The target is a bacterial YHS domain-containing protein.

Target sequence: MNLLHSRIFPFFFLFFLLPFSAKAATDSSISLVGDQGYDLVSYQQKSGPVRGSGNHVVMYHGIAYIFATQENKKAFAANPEKYLPAYGGYCAYGVASGHKVISDPLAWKIVDGKLYLNLNKQIQAIWVKDIPGNIKKADEQWSQIKDKDASI

Starting minibinder sequence: MEVRDYSLADLKQQYRRIKNGGLSREERQRQGMILFGSFLLFPENNPKPSEEDIDTVAEIFHMIMELLQ

Predicted complex (target, then binder):
Amino acid sequence: MNLLHSRIFPFFFLFFLLPFSAKAATDSSISLVGDQGYDLVSYQQKSGPVRGSGNHVVMYHGIAYIFATQENKKAFAANPEKYLPAYGGYCAYGVASGHKVISDPLAWKIVDGKLYLNLNKQIQAIWVKDIPGNIKKADEQWSQIKDKDASI
Amino acid sequence: MEVRDYSLADLKQQYRRIKNGGLSREERQRQGMILFGSFLLFPENNPKPSEEDIDTVAEIFHMIMELLQ
């Protein structure tokens, strides 16, 4: 019996699962770019929303917005307010209830040329049942809450 | 309380427990935030909701927003 074979490196305990405690994570998980890096002009295009690039950046009111193309960058720079989402990009259903709630950049709809976002697709399914009513409520609420901290 | 994969009926039950629990506003808001975390798990775990489920989702959304006031 070859005892040297049984004594070779039992290298079995490098199964160190590093504890990935998110405890050390600070607010750095927050997106540093507007609309979570989606191209705001692309929402108006047939393709629908696409991710922007760090090669095509517009700074607007202290926020970096990124675009997929130079053409989309130029369109946004010429008229940012045309492409910005309603209600600061918060969930339009949440704002109708008087709350700033996060949105999903892929839970989107264009209504009369304006971008609206929702928390997710399930909340959007409710929002679309009465778009005019929800917009009216959100417009009434927005002036009162726009400067408040987000609920989440 | 901690974030859990609740059914819609369980989410409503948790709302009623928090609302009726005699909590301070601050503690109600904290528990409302945890309940919202549980609410966010529902669409991930239930990708094919019925129309009745969608109406219940909207109802629970408003319940949670009330807790956060």

Every structure here, and every gain or loss in binding, is a computational estimate rather than a measurement.

## The binder's tail

Would M65W/Q69S be preferred over the starting design? No, the starting design is predicted to bind better and remains the parent sequence. Binder M65, late in helix 3, lies against target H99 and V101, while the terminal Q69 also touches H99. Tryptophan may be too bulky or serine too short, but the mutant cannot be placed reliably on the target, so its contacts are unknown.

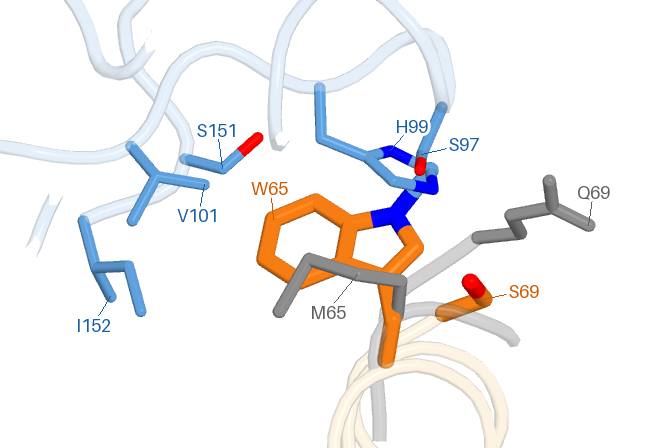
M65W/Q69S near target H99, V101 and I152, with old side chains in gray, new ones in orange and target residues in blue. In every panel, a dashed line is a polar contact in that particular model; only those that persist from model to model count as bonds in the text.

## Polar groups for two phenylalanines

Does F39E/F61H favor or disfavor binding? It strongly disfavors predicted binding. Binder F61, on helix 3, nestles among target Y93, G94, V101 and I123, while F39 on helix 2 only grazes target L119 and I123. The mutant's placement is uncertain, but bringing a charge and a polar ring to this greasy surface is probably costly.

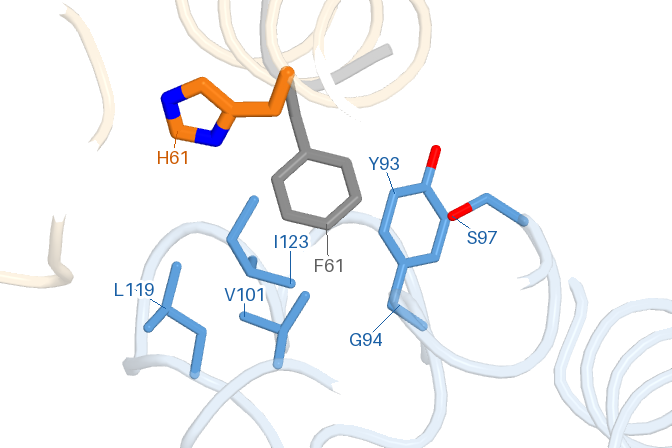
F61H, overlaid on the parent's pose, among target Y93, G94, V101 and I123.

## Two rings on helix 2

Is F36Y/F39L a stronger or weaker binder? Much weaker, by prediction. Binder F36 rests on target L119 and I152, hydrophobic side chains that offer a tyrosine hydroxyl no partner. Leucine meanwhile removes the ring at binder position 39. No dependable complex emerges, and either substitution could be responsible.

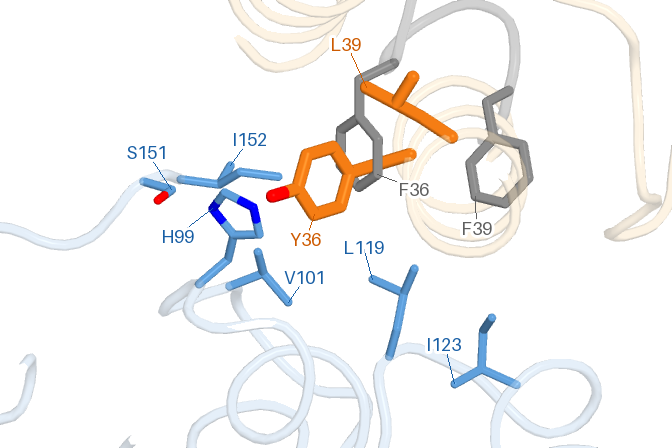
F36Y/F39L beside target L119, I123 and I152.

## A charge and a ring on helix 3

What would you expect from E51Q/F61M? Expect much weaker binding. Binder E51 forms a salt bridge with target K129, which neutral glutamine cannot reproduce, and methionine trades the flat ring of F61 for a flexible chain. Both losses may matter, though the new contacts cannot be modelled with confidence.

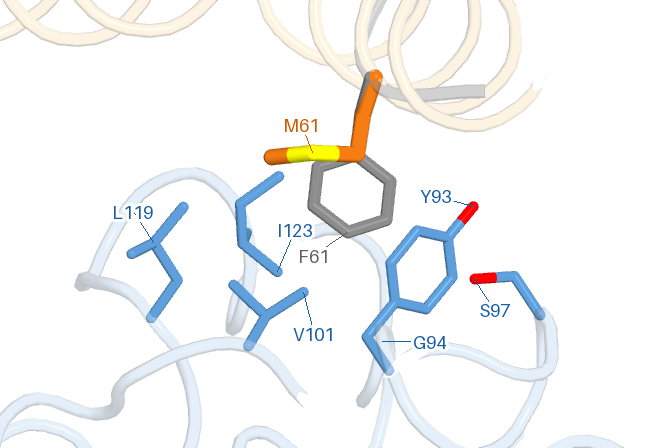
F61M, overlaid on the parent's pose, near target Y93, G94, V101 and I123.

## One side chain smaller, one larger

In which direction does F36L/F42W push binding? Downward, in the prediction. Leucine keeps binder position 36 hydrophobic but offers less surface to target L119 and I152. Tryptophan adds bulk where binder F42, also on helix 2, meets target Q122. A poorer fit is plausible at either spot, but there is no trustworthy structure to check.

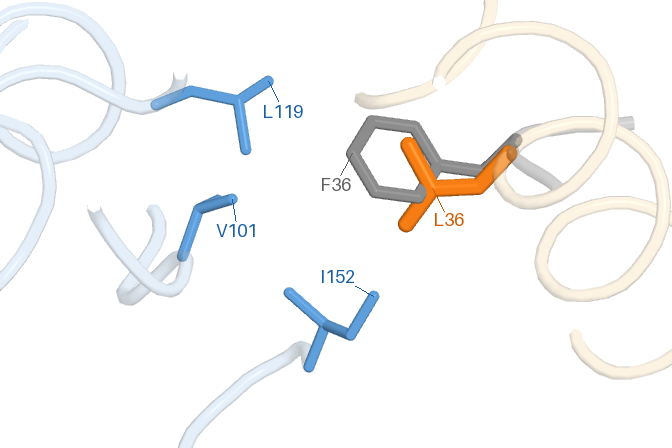
F36L beside target V101, L119 and I152.

## Aromatics at positions 33 and 51

True or false: M33W/E51Y binds less tightly than the parent sequence? True, as computed. Tryptophan replaces the pliable M33 of helix 2, which leans on target I152, and tyrosine removes the charge that binder E51 presents to target K129. Crowding and a lost salt bridge are both possible causes, although how this mutant sits is unresolved.

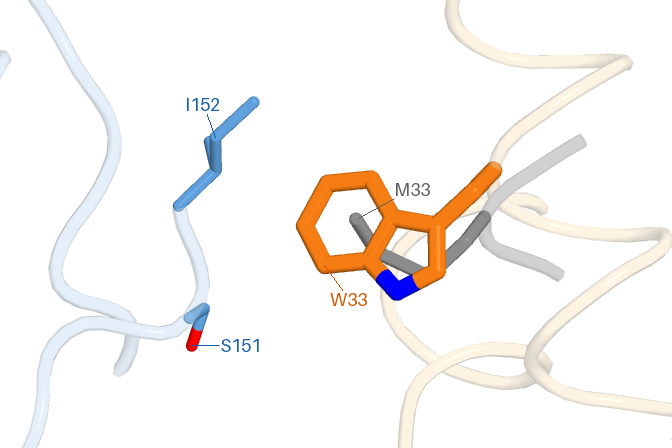
M33W beside target S151 and I152.

## Branched chains on helix 2

Would F36L/F42I be preferred over the parent sequence? No, the parent is predicted to bind better. The binder loses the rings that meet target L119 and I152 (from F36) and Q122 (from F42), and no clear binding mode emerges. Both mutants carrying F36L fall behind, which casts suspicion on it, but neither tests it alone.

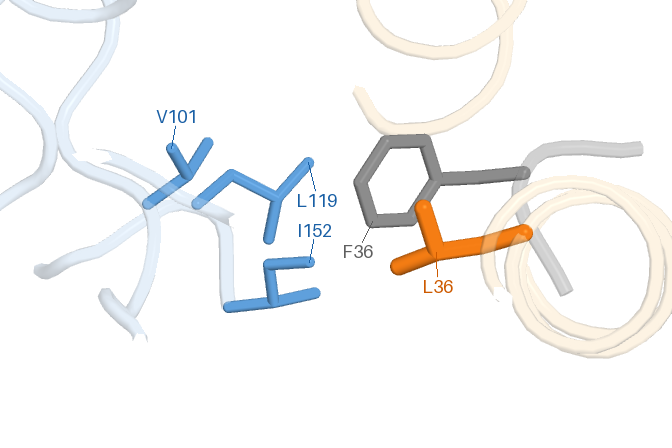
F36L with target V101, L119 and I152 around it.

## Aspartate and valine

Does F39D/F61V favor or disfavor binding? The prediction is heavily against it. Valine is probably too short to span the target patch from Y93 to I123 as binder F61 does, and aspartate puts a charge at a position bordering target L119 and I123. This is inference from the parent, since the mutant's position is uncertain.

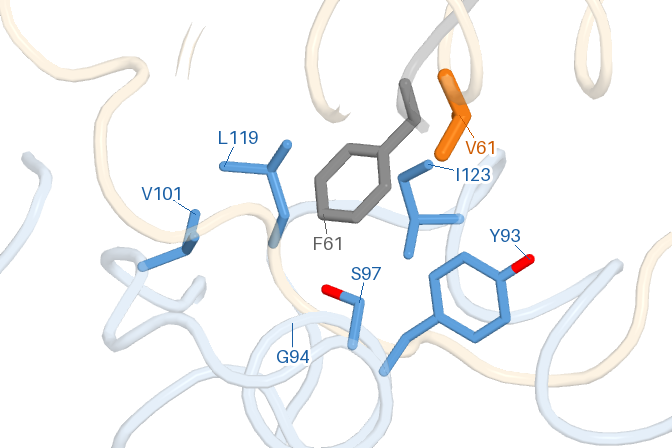
F61V, overlaid on the parent's pose, among target Y93, G94, V101 and I123.

## An isomer and a shorter amide

Is I54L/Q69N stronger or weaker? Much stronger, by prediction, and it becomes the parent sequence. On helix 3, binder I54 touches target Q122, A125 and I126, and leucine keeps Q122 and I126. At the tail, N69 hydrogen-bonds to target H99, which glutamine merely rests against.

Elsewhere, binder V57 now meets target I126, and binder L68 meets target I152. Leucine suits a helix better than β-branched isoleucine and may let helix 3 settle more closely, though the new hydrogen bond could contribute as well.

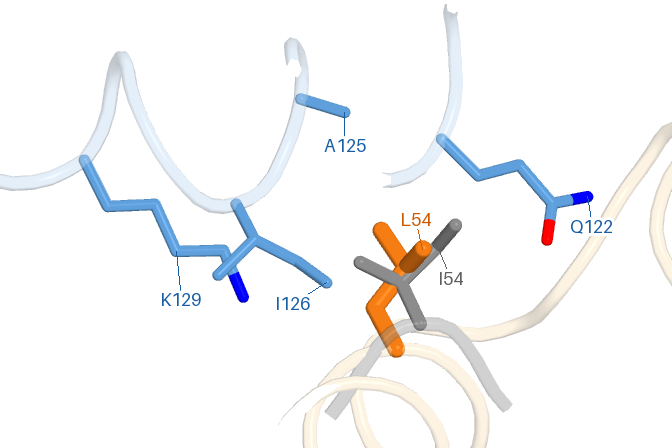
I54L beside target Q122, A125, I126 and K129.

## Arginine at 29, isoleucine at 54

What would you expect from Q29R/L54I? Expect weaker binding. Binder position 29, on helix 2, has no lasting contact with the target as either residue. Isoleucine at 54 regains target A125 and binder F61 picks up target V101, so lost contacts do not explain the drop. The result fits a preference for leucine at 54, although arginine could act indirectly.

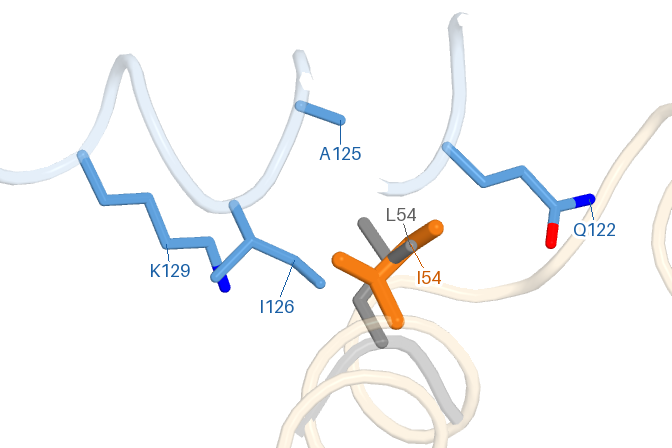
L54I beside target Q122, A125 and I126.

## Replacing a glycine and a proline

In which direction does G21A/P43Q push binding? Upward, as computed, and both substitutions join the parent sequence. Binder P43, on helix 2, simply touches target Q122. Glutamine keeps that contact, and its amide adds hydrogen bonds to target N120 and Q122. Binder L54 also gains target A125, while binder F42 leaves Q122.

The hydrogen bonds are an appealing explanation. However, alanine at 21 may help by steadying helix 1, even though neither it nor glycine holds a contact with the target.

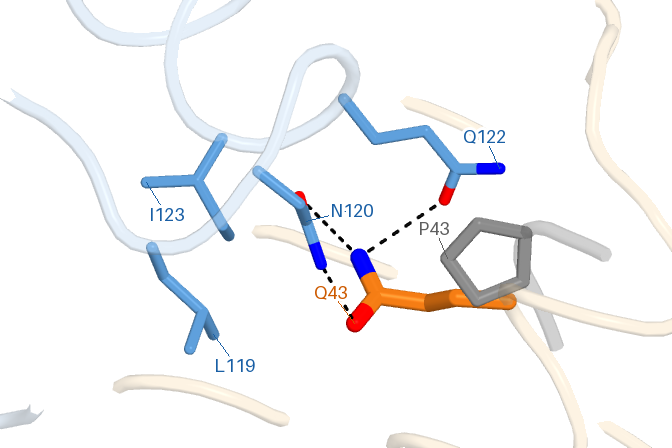
P43Q near target L119, N120, Q122 and I123.

## Valine at 36, histidine at 57

True or false: F36V/V57H binds less tightly than the parent sequence? True, in the prediction. Binder V36 keeps target I152 but no longer reaches L119, and histidine at 57 meets target Q122 in place of I126. Binder M65 gains target I152 but loses a backbone hydrogen bond to H99, and binder Q43 loses its bond to Q122. Thinner hydrophobic packing and disturbed hydrogen bonds may both contribute.

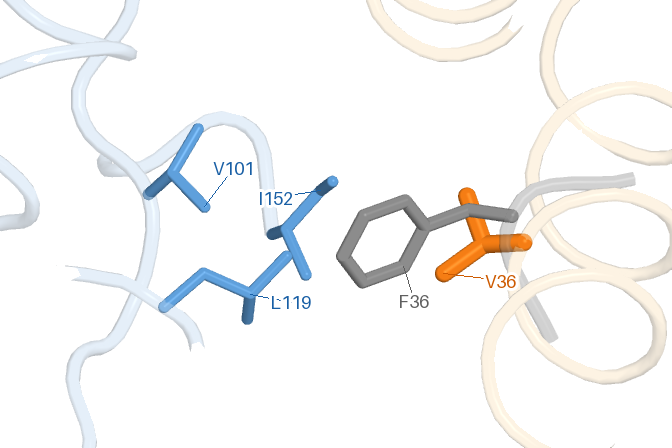
F36V beside target V101, L119 and I152.

## Smaller side chains on helix 3

Would F61V/L68G be preferred over the parent sequence? No, the parent is predicted to bind far better. Its F61 covers target Y93, G94, L119 and I123, of which valine retains only I123. Glycine at 68 gives up target I152 and just brushes S151. Binder H62 gains a hydrogen bond to target S97, but binder M65 and N69 lose theirs to H99. The smaller residues probably leave helix 3 poorly seated.

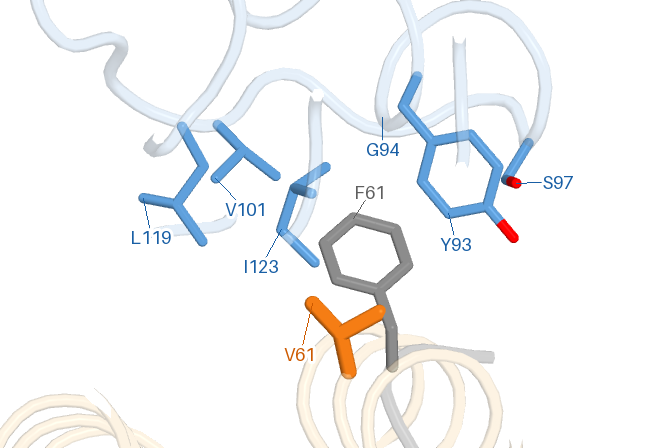
F61V among target Y93, G94, L119 and I123.

## New rings on helix 2

Does M33H/Q43Y favor or disfavor binding? It disfavors modelled binding. Histidine at 33 exchanges packing against target I152 for a hydrogen bond to the S151 backbone. Tyrosine at 43 lies against target N120 and Q122 without glutamine's hydrogen bonds. Binder F39 gains target I123, and binder V57 takes over from L54 at Q122, but these gains apparently fail to offset the losses.

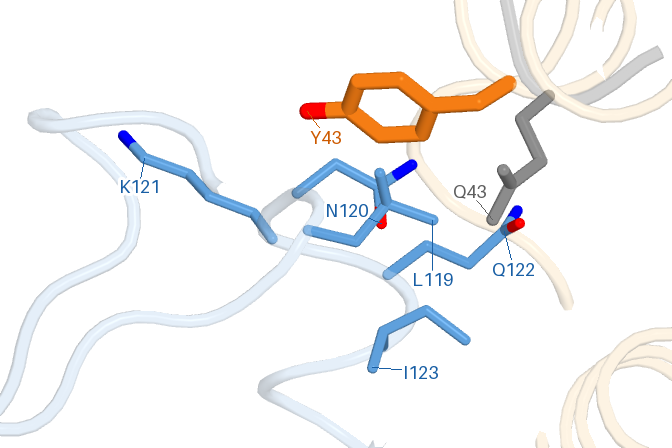
Q43Y near target N120, K121 and Q122.

## A pair of tyrosines

Is Q43Y/V57Y stronger or weaker? Far weaker, by prediction. Binder Y43 again touches target N120 and Q122 without hydrogen bonding. Y57 shifts from target I126 to Q122, as histidine does, and the backbone bond between binder M65 and target H99 disappears. Position 57 may have little room for a ring, though neither ring is tested alone.

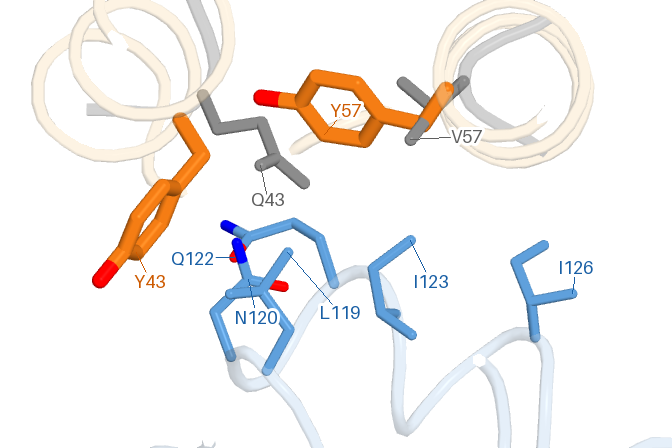
Q43Y/V57Y beside target N120, Q122 and I126.

## Tyrosine at 54, leucine at the tail

What would you expect from L54Y/N69L? Expect weaker binding. Binder Y54 keeps leucine's contacts with target Q122, A125 and I126, but neighboring D55 loses its salt bridge to target K129, perhaps because of the added bulk. Binder L69 still touches target H99, but its side chain cannot hydrogen-bond. Either polar loss could account for the decline.

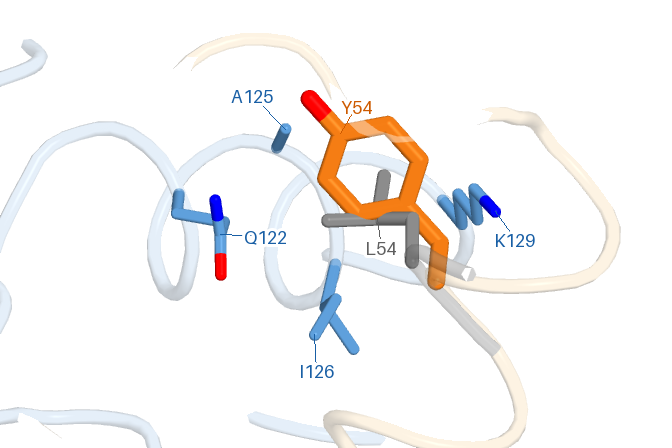
L54Y beside target Q122, A125, I126 and K129.

## Helix 2 and the following loop

In which direction does L40V/P49L push binding? Upward, as computed, and both substitutions are kept. Valine at binder position 40 largely withdraws from target L119, while leucine at 49, in the loop, touches target Q122 as proline does. Binder F36 gains target V101, and binder F61 loses target L119. These contacts do not clearly explain the improvement.

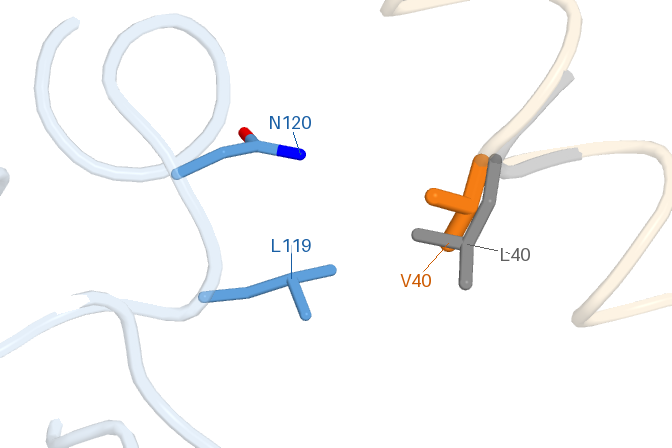
L40V beside target L119 and N120.

## What this target wants

The best design overall carries G21A/L40V/P43Q/P49L/I54L/Q69N and is predicted to bind far better than the starting design, with a confidently modelled interface.

Final sequence: MEVRDYSLADLKQQYRRIKNAGLSREERQRQGMILFGSFVLFQENNPKLSEEDLDTVAEIFHMIMELLN

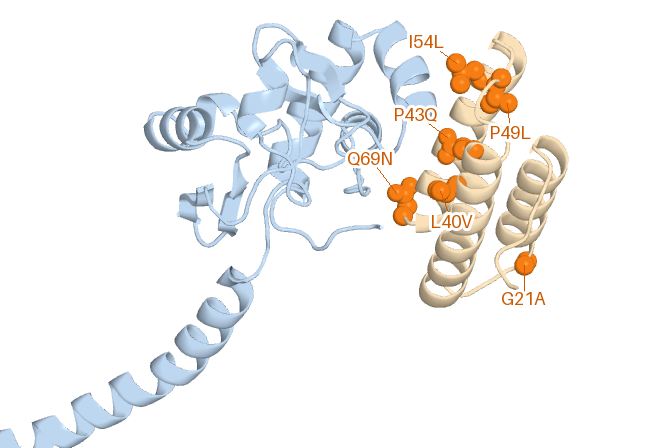
The final complex, with the target in pale blue, the binder in pale orange and side chains that differ from the start as orange spheres.

The predictions favor a hydrophobic core built on two binder phenylalanines: F36 against target V101, L119 and I152, and F61 against target Y93, G94 and I123. Every mutant that replaces either does worse, and far worse whenever F61 is involved. Aliphatic side chains complete the packing, with binder L54, V57 and A58 around target I126, L68 on target I152, and L49 on target Q122.

Around that core, the predictions favor matched polar partners. These are amides at binder 43, for target N120 and Q122, and at 69, for target H99, plus acids at 51 and 55 for target K129. Binder M65 lies on target H99 and V101. Binder H62 and N46 hydrogen-bond to target Y93 and Q122 respectively, though neither is varied here.

Because the substitutions come in pairs, advice on any single position is an inference. With that caution, the predictions argue against smaller or more polar residues at binder 36 and 61, acids at 39, glycine at 68, removing the charge at 51, and aromatic rings at 43, 54 or 57.